A leucine sits on a loop beside the β-strands of major urinary protein 1, the target, offering a hydrophobic side chain at a site that also includes valines, a histidine, a lysine and several glutamates. The binder is a helical minibinder of 67 residues. All structures and binding outcomes described here are computed, not measured.

Target sequence: MKMLLLLCLGLTLVCVHAEEASSTGRNFNVEKINGEWHTIILASDKREKIEDNGNFRLFLEQIHVLENSLVLKFHTVRDEECSELSMVADKTEKAGEYSVTYDGFNTFTIPKTDYDNFLMAHLINEKDGETFQLMGLYGREPDLSSDIKERFAQLCEKHGILRENIIDLSNANRCLQARE

Starting binder sequence: DLSLAELERLFLQYLQQEIQLNAQKQASTSPAEKAEIRQEMRAVIRVMKELQPRIQVKKAERRAAQQ

Backbone model:
């Protein structure tokens, strides 16, 4: 992250510190990811997992940070109906890594977050001797800027996930409020 | 006065109840049974909502004591 201090023509600018972290980095503050989140984009090298009836098409709602775990609250959508789904992700022996059993064994990290706007997660699922990757972009609001979405797409490509396997869900990430 | 660890244990216990109730609701075909489970889930969720700010207070107290 960069700090910008500008002095122009007798003016002073408030120095704005934008802080970004990785869960595996030394400057990560897990308490700051607590609270409301929304699924913005999902990506996977097994695209069917995040398509309409995929078990990993999950819409994050809340993260509750506990001492040794994260409580993850999601909803799923089937036939335009929302259903609640909650999980407990436990710290592993690797700092900044969590594990959770859901449709197999999963481990995940948070490669990047600024705490107040976005969170990018990388997950590996293992089931029946097969693995796949899933990446998620989450926002404090139901959508994010195109700049953040492009940064996410570049991170996905770094992990070998093609842009065609990136699905923007920002227009579908709320339970249908007229029907609630 | 419950400690941070005790509050978190309670939160996780209520979360496990919520998970079990939701599974029972999803398996039910009775609208009346679903409605009863939904009411029970609301009570469990209400307790968890009351626990969360208490957990945050204990975390803040721990931070202040470490300074």
């Amino acid at each position: 992250m960069k700090m910008l201090l500008l002095l122009c023509l007798g003016l002073t600018l408030v120095c704005v510190h934008a802080e970004e972290a990785s869960s595996t980095g030394r400057n990560f503050n897990v308490e700051k990811i607590n609270g409301e989140w929304h699924t913005i984009i999902l990506a996977s090298d097994k695209r069917e997992k995040i398509e309409d009836n995929g078990n990993f098409r999950l819409f994050l709602e809340q993260i509750h940070v506990l001492e040794n775990s994260l409580v993850l609250k999601f909803h799923t959508v089937r036939d335009e109906e929302c259903s609640e789904l909650s999980m407990v992700a436990d710290k592993t022996e690797k700092a900044g890594e969590y594990s959770v059993t859901y449709d197999g064994f999963n481990t995940f990290t948070i490669p990047k977050t600024d705490y107040d706007n976005f969170l990018m997660a990388h997950l590996i699922n293992e089931k029946d001797g097969e693995t796949f990757q899933l990446m998620g972009l989450y926002g404090r609001e139901p959508d994010l800027s195109s700049d953040i979405k492009e940064r996410f797409a570049q991170l996905c490509e770094k992990h070998g996930i093609l842009r065609e396997n990136i699905i923007d869900l920002s227009n579908a990430n709320r339970c249908l409020q007229a029907r609630e | 006065d419950l400690s941070l660890a005790e509050l978190e244990r309670l939160f996780l216990q209520y979360l496990q109840q919520e998970i079990q109730l939701n599974a029972q609701k999803q398996a039910s075909t009775s609208p009346a049974e679903k409605a009863e489970i939904r009411q029970e889930m609301r009570a469990v969720i209400r307790v968890m909502k009351e626990l969360q700010p208490r957990i945050q207070v204990k975390k803040a107290e721990r931070r202040a004591a470490q300074q």

In the starting model, binder helix 1 lies across that leucine, target Leu66, and the strands carrying His64, Val71, Lys73 and Ser86. Helix 2 reaches target Glu31 and Glu67 with basic side chains. Each variant is made from, and compared with, the baseline, meaning the best design up to that point.

## Variant 1: position 11

Predicted binding with glycine in place of binder Phe11 is much weaker. The phenyl ring, on helix 1, rests against target His64 and Val71, and without it the binder cannot be placed reliably. Glycine removes the hydrophobic side chain and also favors helices poorly, so either effect could contribute. The starting design remains the baseline.

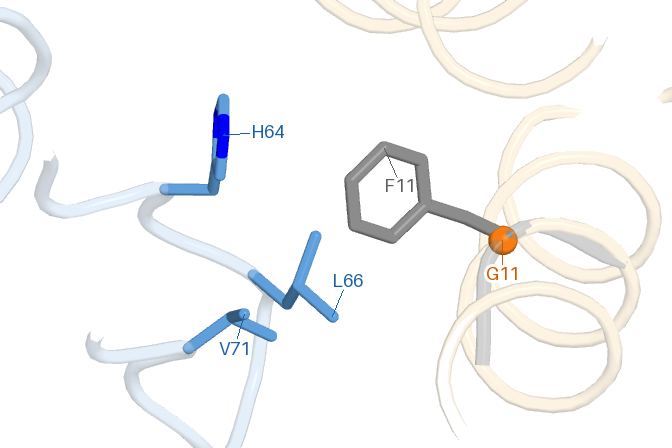
Glycine in place of Phe11, overlaid on the baseline pose, with the old side chain gray, the new residue orange and target His64, Leu66 and Val71 blue. Throughout, dashed lines are the polar contacts of just the one model drawn; only those that persist from model to model count as bonds in the text.

## Variant 2: positions 16 and 18

If the binder carries aspartate in place of Gln16 and phenylalanine in place of Glu18, it is predicted to bind far less strongly. On helix 1, Gln16 has no stable partner, whereas Glu18 forms a salt bridge with target Lys73 and a hydrogen bond to Ser86, despite lying near the acidic Glu84. No dependable complex emerges for the variant. Phenylalanine can make neither polar bond, a plausible cause, though the aspartate may share responsibility. Neither substitution is kept.

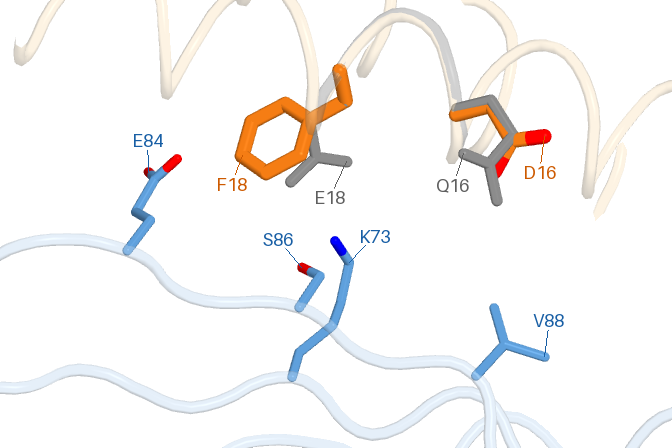
Phenylalanine in place of Glu18 and aspartate in place of Gln16, overlaid on the baseline pose, with target Lys73, Glu84, Ser86 and Val88.

## Variant 3: positions 15 and 59

According to the prediction, the variant with valine in place of Leu15 and arginine in place of Lys59 binds far better than the baseline. Val15, on helix 1, keeps the leucine's contact with target Val71. On helix 2, Arg59 retains the salt bridge to target Glu31, gives up the lysine's packing there and its hydrogen bond to the Val65 backbone, and now pairs with Glu67 and leans on Leu66. Binder Ile55 also gains contact with target Leu66, and binder Arg63 pairs with Glu31. Broader engagement of helix 2 may underlie the gain, but neither substitution is tested alone. Both enter the baseline.

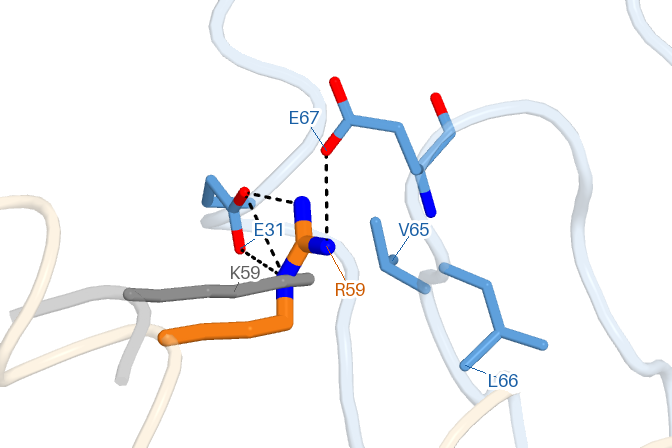
Arginine in place of Lys59, with target Glu31, Val65, Leu66 and Glu67.

## Variant 4: positions 62 and 63

Leucine in place of Arg62 with phenylalanine in place of Arg63, late in binder helix 2, is expected to leave affinity about the same. The respective salt bridges to target Glu67 and Glu31 disappear; Leu62 finds no lasting partner, while Phe63 lies against Glu31. These bridges may be dispensable because binder Arg59 already pairs with both glutamates. The baseline is unchanged.

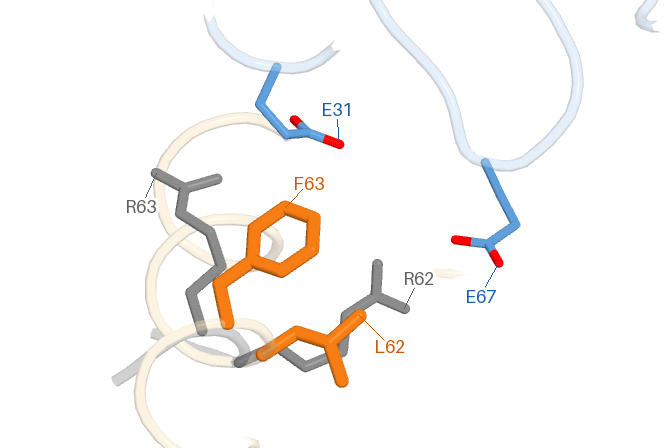
Phenylalanine in place of Arg63 and leucine in place of Arg62, with target Glu31 and Glu67.

## Variant 5: positions 18 and 59

Assessed in silico, aspartate in place of Glu18 with phenylalanine in place of Arg59 looks like a step down for the binder. The shorter Asp18 still hydrogen-bonds to target Ser86, but loses Lys73 and sits near the like-charged Glu84. Phe59 lies against target Glu31, Leu66 and Glu67 with no charge to offer the acids, and binder Glu8 comes close to Glu67. Poorer charge pairing at either position could account for the decline. Both substitutions are set aside.

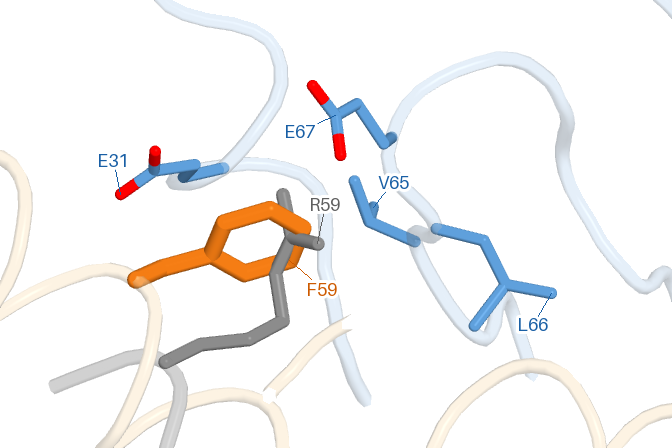
Phenylalanine in place of Arg59, with target Glu31, Val65, Leu66 and Glu67.

## Variant 6: positions 18 and 55

With aspartate in place of Glu18 and leucine in place of Ile55, modelled binding is much weaker. Binder Asp18 again holds target Ser86 but not Lys73, suggesting that the salt bridge needs the extra methylene of glutamate. On helix 2, Leu55 only grazes target Leu66, against which the differently branched isoleucine sits snugly. The effects of these conservative substitutions cannot be separated, and neither is retained.

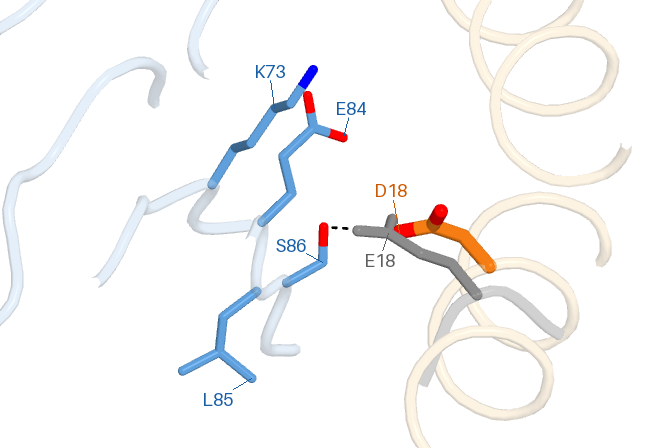
Aspartate in place of Glu18, with target Lys73, Glu84, Leu85 and Ser86.

## Variant 7: positions 52 and 55

Given asparagine in place of Gln52 and glutamate in place of Ile55, both on helix 2, the binder is predicted to bind less strongly. Gln52 lies against target His64 and hydrogen-bonds to it, whereas Asn52 merely brushes His64 and Gln62. Glu55 bonds to His64 instead of covering target Leu66.

Elsewhere, binder Phe11 leaves Leu66, and binder Glu18 and Arg59 lose their salt bridges to Lys73 and Glu31, respectively. New bonds from Arg59 to the target Val65 backbone and from binder Arg62 to Glu31 apparently do not compensate. The baseline stands.

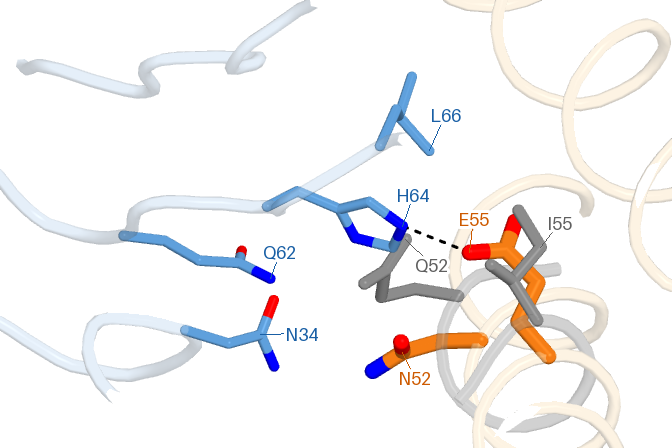
Asparagine in place of Gln52 and glutamate in place of Ile55, with target Asn34, Gln62, His64 and Leu66.

## Variant 8: position 56

By prediction, the variant with methionine in place of Gln56 binds worse than the baseline. The glutamine, on binder helix 2, only skims target Asn34 and Val65. Methionine settles against Asn34, while binder Arg59 loses its contact with target Leu66. The new contact may therefore come at the cost of a more useful one nearby. Gln56 stays.

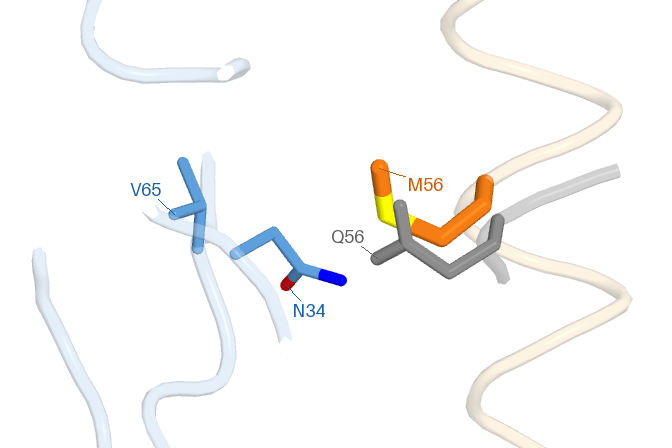
Methionine in place of Gln56, with target Asn34 and Val65.

## Variant 9: position 63

Histidine in place of binder Arg63 is expected to leave affinity essentially intact. The salt bridge to target Glu31 is lost, and the shorter, largely neutral histidine makes no persistent contact. Together with variant 4, this suggests that the bridge contributes little. The baseline keeps Arg63.

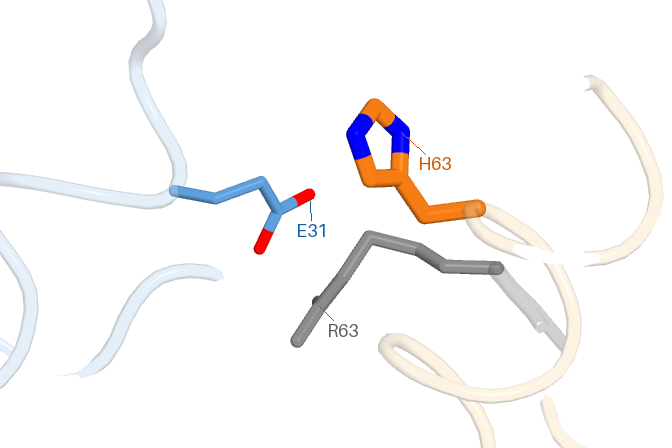
Histidine in place of Arg63, with target Glu31.

## Variant 10: positions 11 and 25

In silico, histidine in place of Phe11 with tyrosine in place of Lys25 appears to be a large setback. In the baseline, Phe11 nestles among target His64, Leu66 and Val71, while Lys25, farther along binder helix 1, scarcely reaches target Ser83. The variant has no trustworthy bound arrangement. A smaller, more polar ring probably suits this patch poorly, although an effect of the tyrosine is not excluded. Neither substitution is adopted.

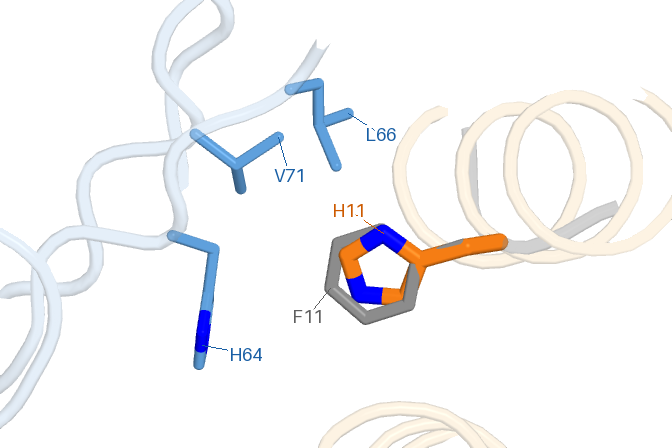
Histidine in place of Phe11, overlaid on the baseline pose, with target His64, Leu66 and Val71.

## Variant 11: position 52

Computed binding with alanine in place of binder Gln52 is stronger. The hydrogen bond and close packing with target His64 give way to a marginal touch, so the contacts do not explain the gain. Alanine's high helix propensity, or a lower cost of shedding water, may outweigh the lost bond. Ala52 joins the baseline.

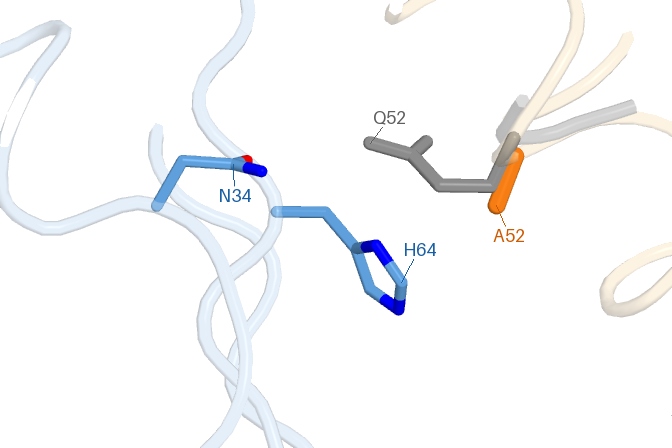
Alanine in place of Gln52, with target Asn34 and His64.

## Variant 12: positions 48 and 59

If the binder takes glutamate in place of Met48 and lysine in place of Arg59, it is predicted to bind more strongly. Met48, on helix 2, makes only glancing contact with target Lys73 and Ser86, whereas Glu48 forms a salt bridge with Lys73. Lys59 recovers its starting contacts with target Glu31 and the Val65 backbone, giving up those of arginine with Leu66 and Glu67.

Binder Ile19 gains contact with target Met87, binder Ile55 and Arg63 disengage from Leu66 and Glu31, and binder Glu8 again approaches Glu67. The new charge pair is a plausible source of the improvement, but is not isolated. Both substitutions are carried forward.

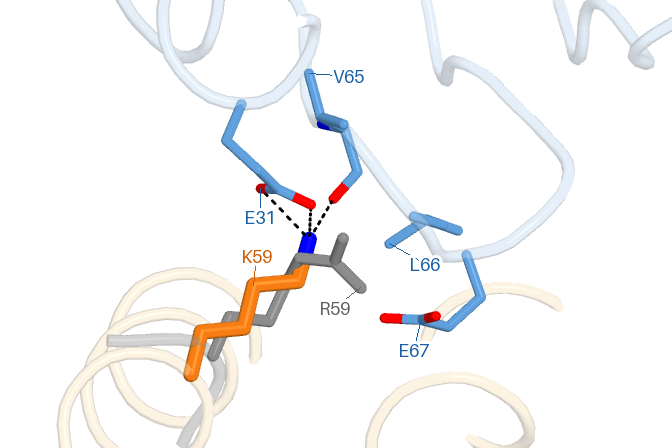
Lysine in place of Arg59, with target Glu31, Val65, Leu66 and Glu67.

## Variant 13: positions 16 and 49

The prediction has the variant with tryptophan in place of Gln16 and histidine in place of Lys49 binding about as well as the baseline. Trp16 rests on target Val88, which glutamine hardly reaches, and His49, on helix 2, loses a faint contact with target Glu180. Both positions seem peripheral, although opposing effects could cancel. The baseline does not change.

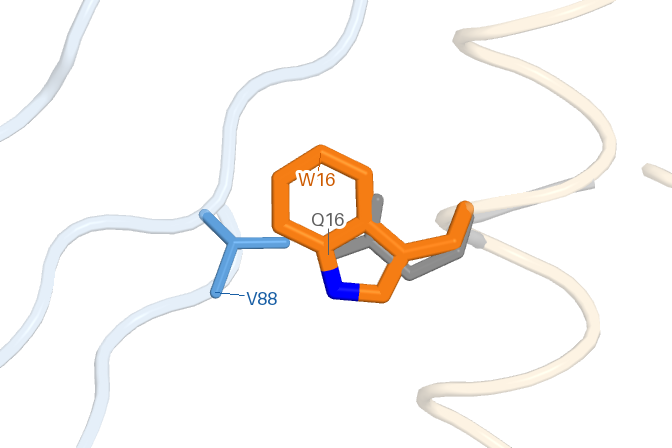
Tryptophan in place of Gln16, with target Val88.

## Variant 14: positions 8 and 11

Tyrosine in place of Glu8 with lysine in place of Phe11, both on binder helix 1, is expected to lower affinity sharply. Glu8 lies against target Leu66 and hydrogen-bonds to the Glu67 backbone, despite that residue's like charge. The variant's placement is too uncertain to assign contacts. Putting a charge where the phenyl ring meets target His64, Leu66 and Val71 is probably costly, though the tyrosine may add to the loss. Neither is kept.

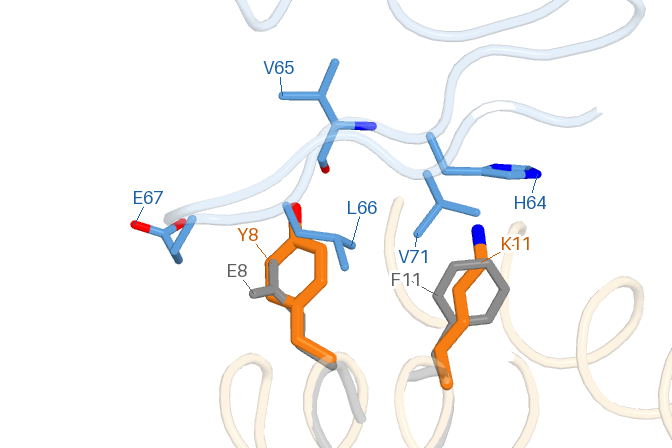
Lysine in place of Phe11 and tyrosine in place of Glu8, overlaid on the baseline pose, with target His64, Val65, Leu66, Glu67 and Val71.

## Variant 15: positions 8 and 18

Evaluated computationally, leucine in place of Glu8 with serine in place of Glu18 looks like a major downgrade. Binder Leu8 contacts target Leu66 and Glu67, removing the like-charge pairing but also the backbone hydrogen bond. The short, neutral Ser18 makes only slight contact with target Lys73 and Ser86. Lost polar bonds at either position may be responsible, and the baseline is retained.

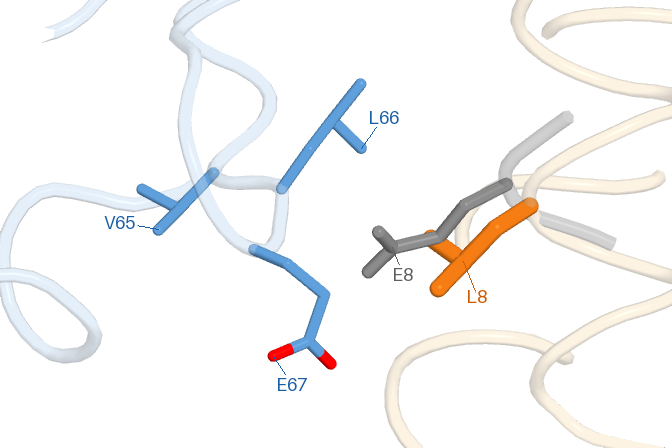
Leucine in place of Glu8, with target Val65, Leu66 and Glu67.

## The resulting design and its interface

The best design overall is variant 12: DLSLAELERLFLQYVQQEIQLNAQKQASTSPAEKAEIRQEMRAVIRVEKELAPRIQVKKAERRAAQQ

It differs from the start by valine in place of Leu15, glutamate in place of Met48 and alanine in place of Gln52. Its interface is modelled with confidence, and its predicted binding is far better than that of the start.

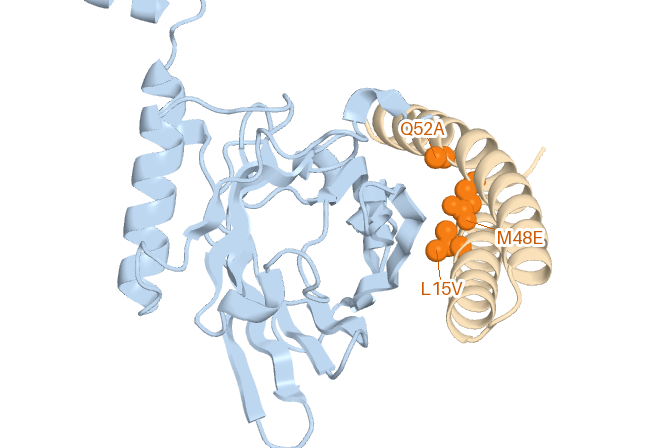
The whole final complex, with the target pale blue, the binder pale orange and the side chains that differ from the start as orange spheres.

The predictions favor a binder with a hydrophobic center flanked by complementary charges. At the center, binder Phe11 covers target His64, Leu66 and Val71. It is accompanied by aliphatic binder residues: Leu12 against Leu66 and Val88, Val15 against Val71, and Ile19 against Ser86 and Met87. On one flank, glutamates at binder positions 18 and 48 pair with target Lys73. On the other, a long basic side chain at position 59, either lysine or arginine, meets target Glu31. Alanine is favored over glutamine at position 52, while positions 16, 49, 62 and 63 tolerate some substitutions without predicted benefit.

The predictions disfavor glycine at binder position 11 and methionine at 56. On the less direct evidence of paired substitutions, they also argue against a polar or charged residue at 11, a shorter or uncharged one at 18, phenylalanine at 59, and replacing Glu8 or Ile55.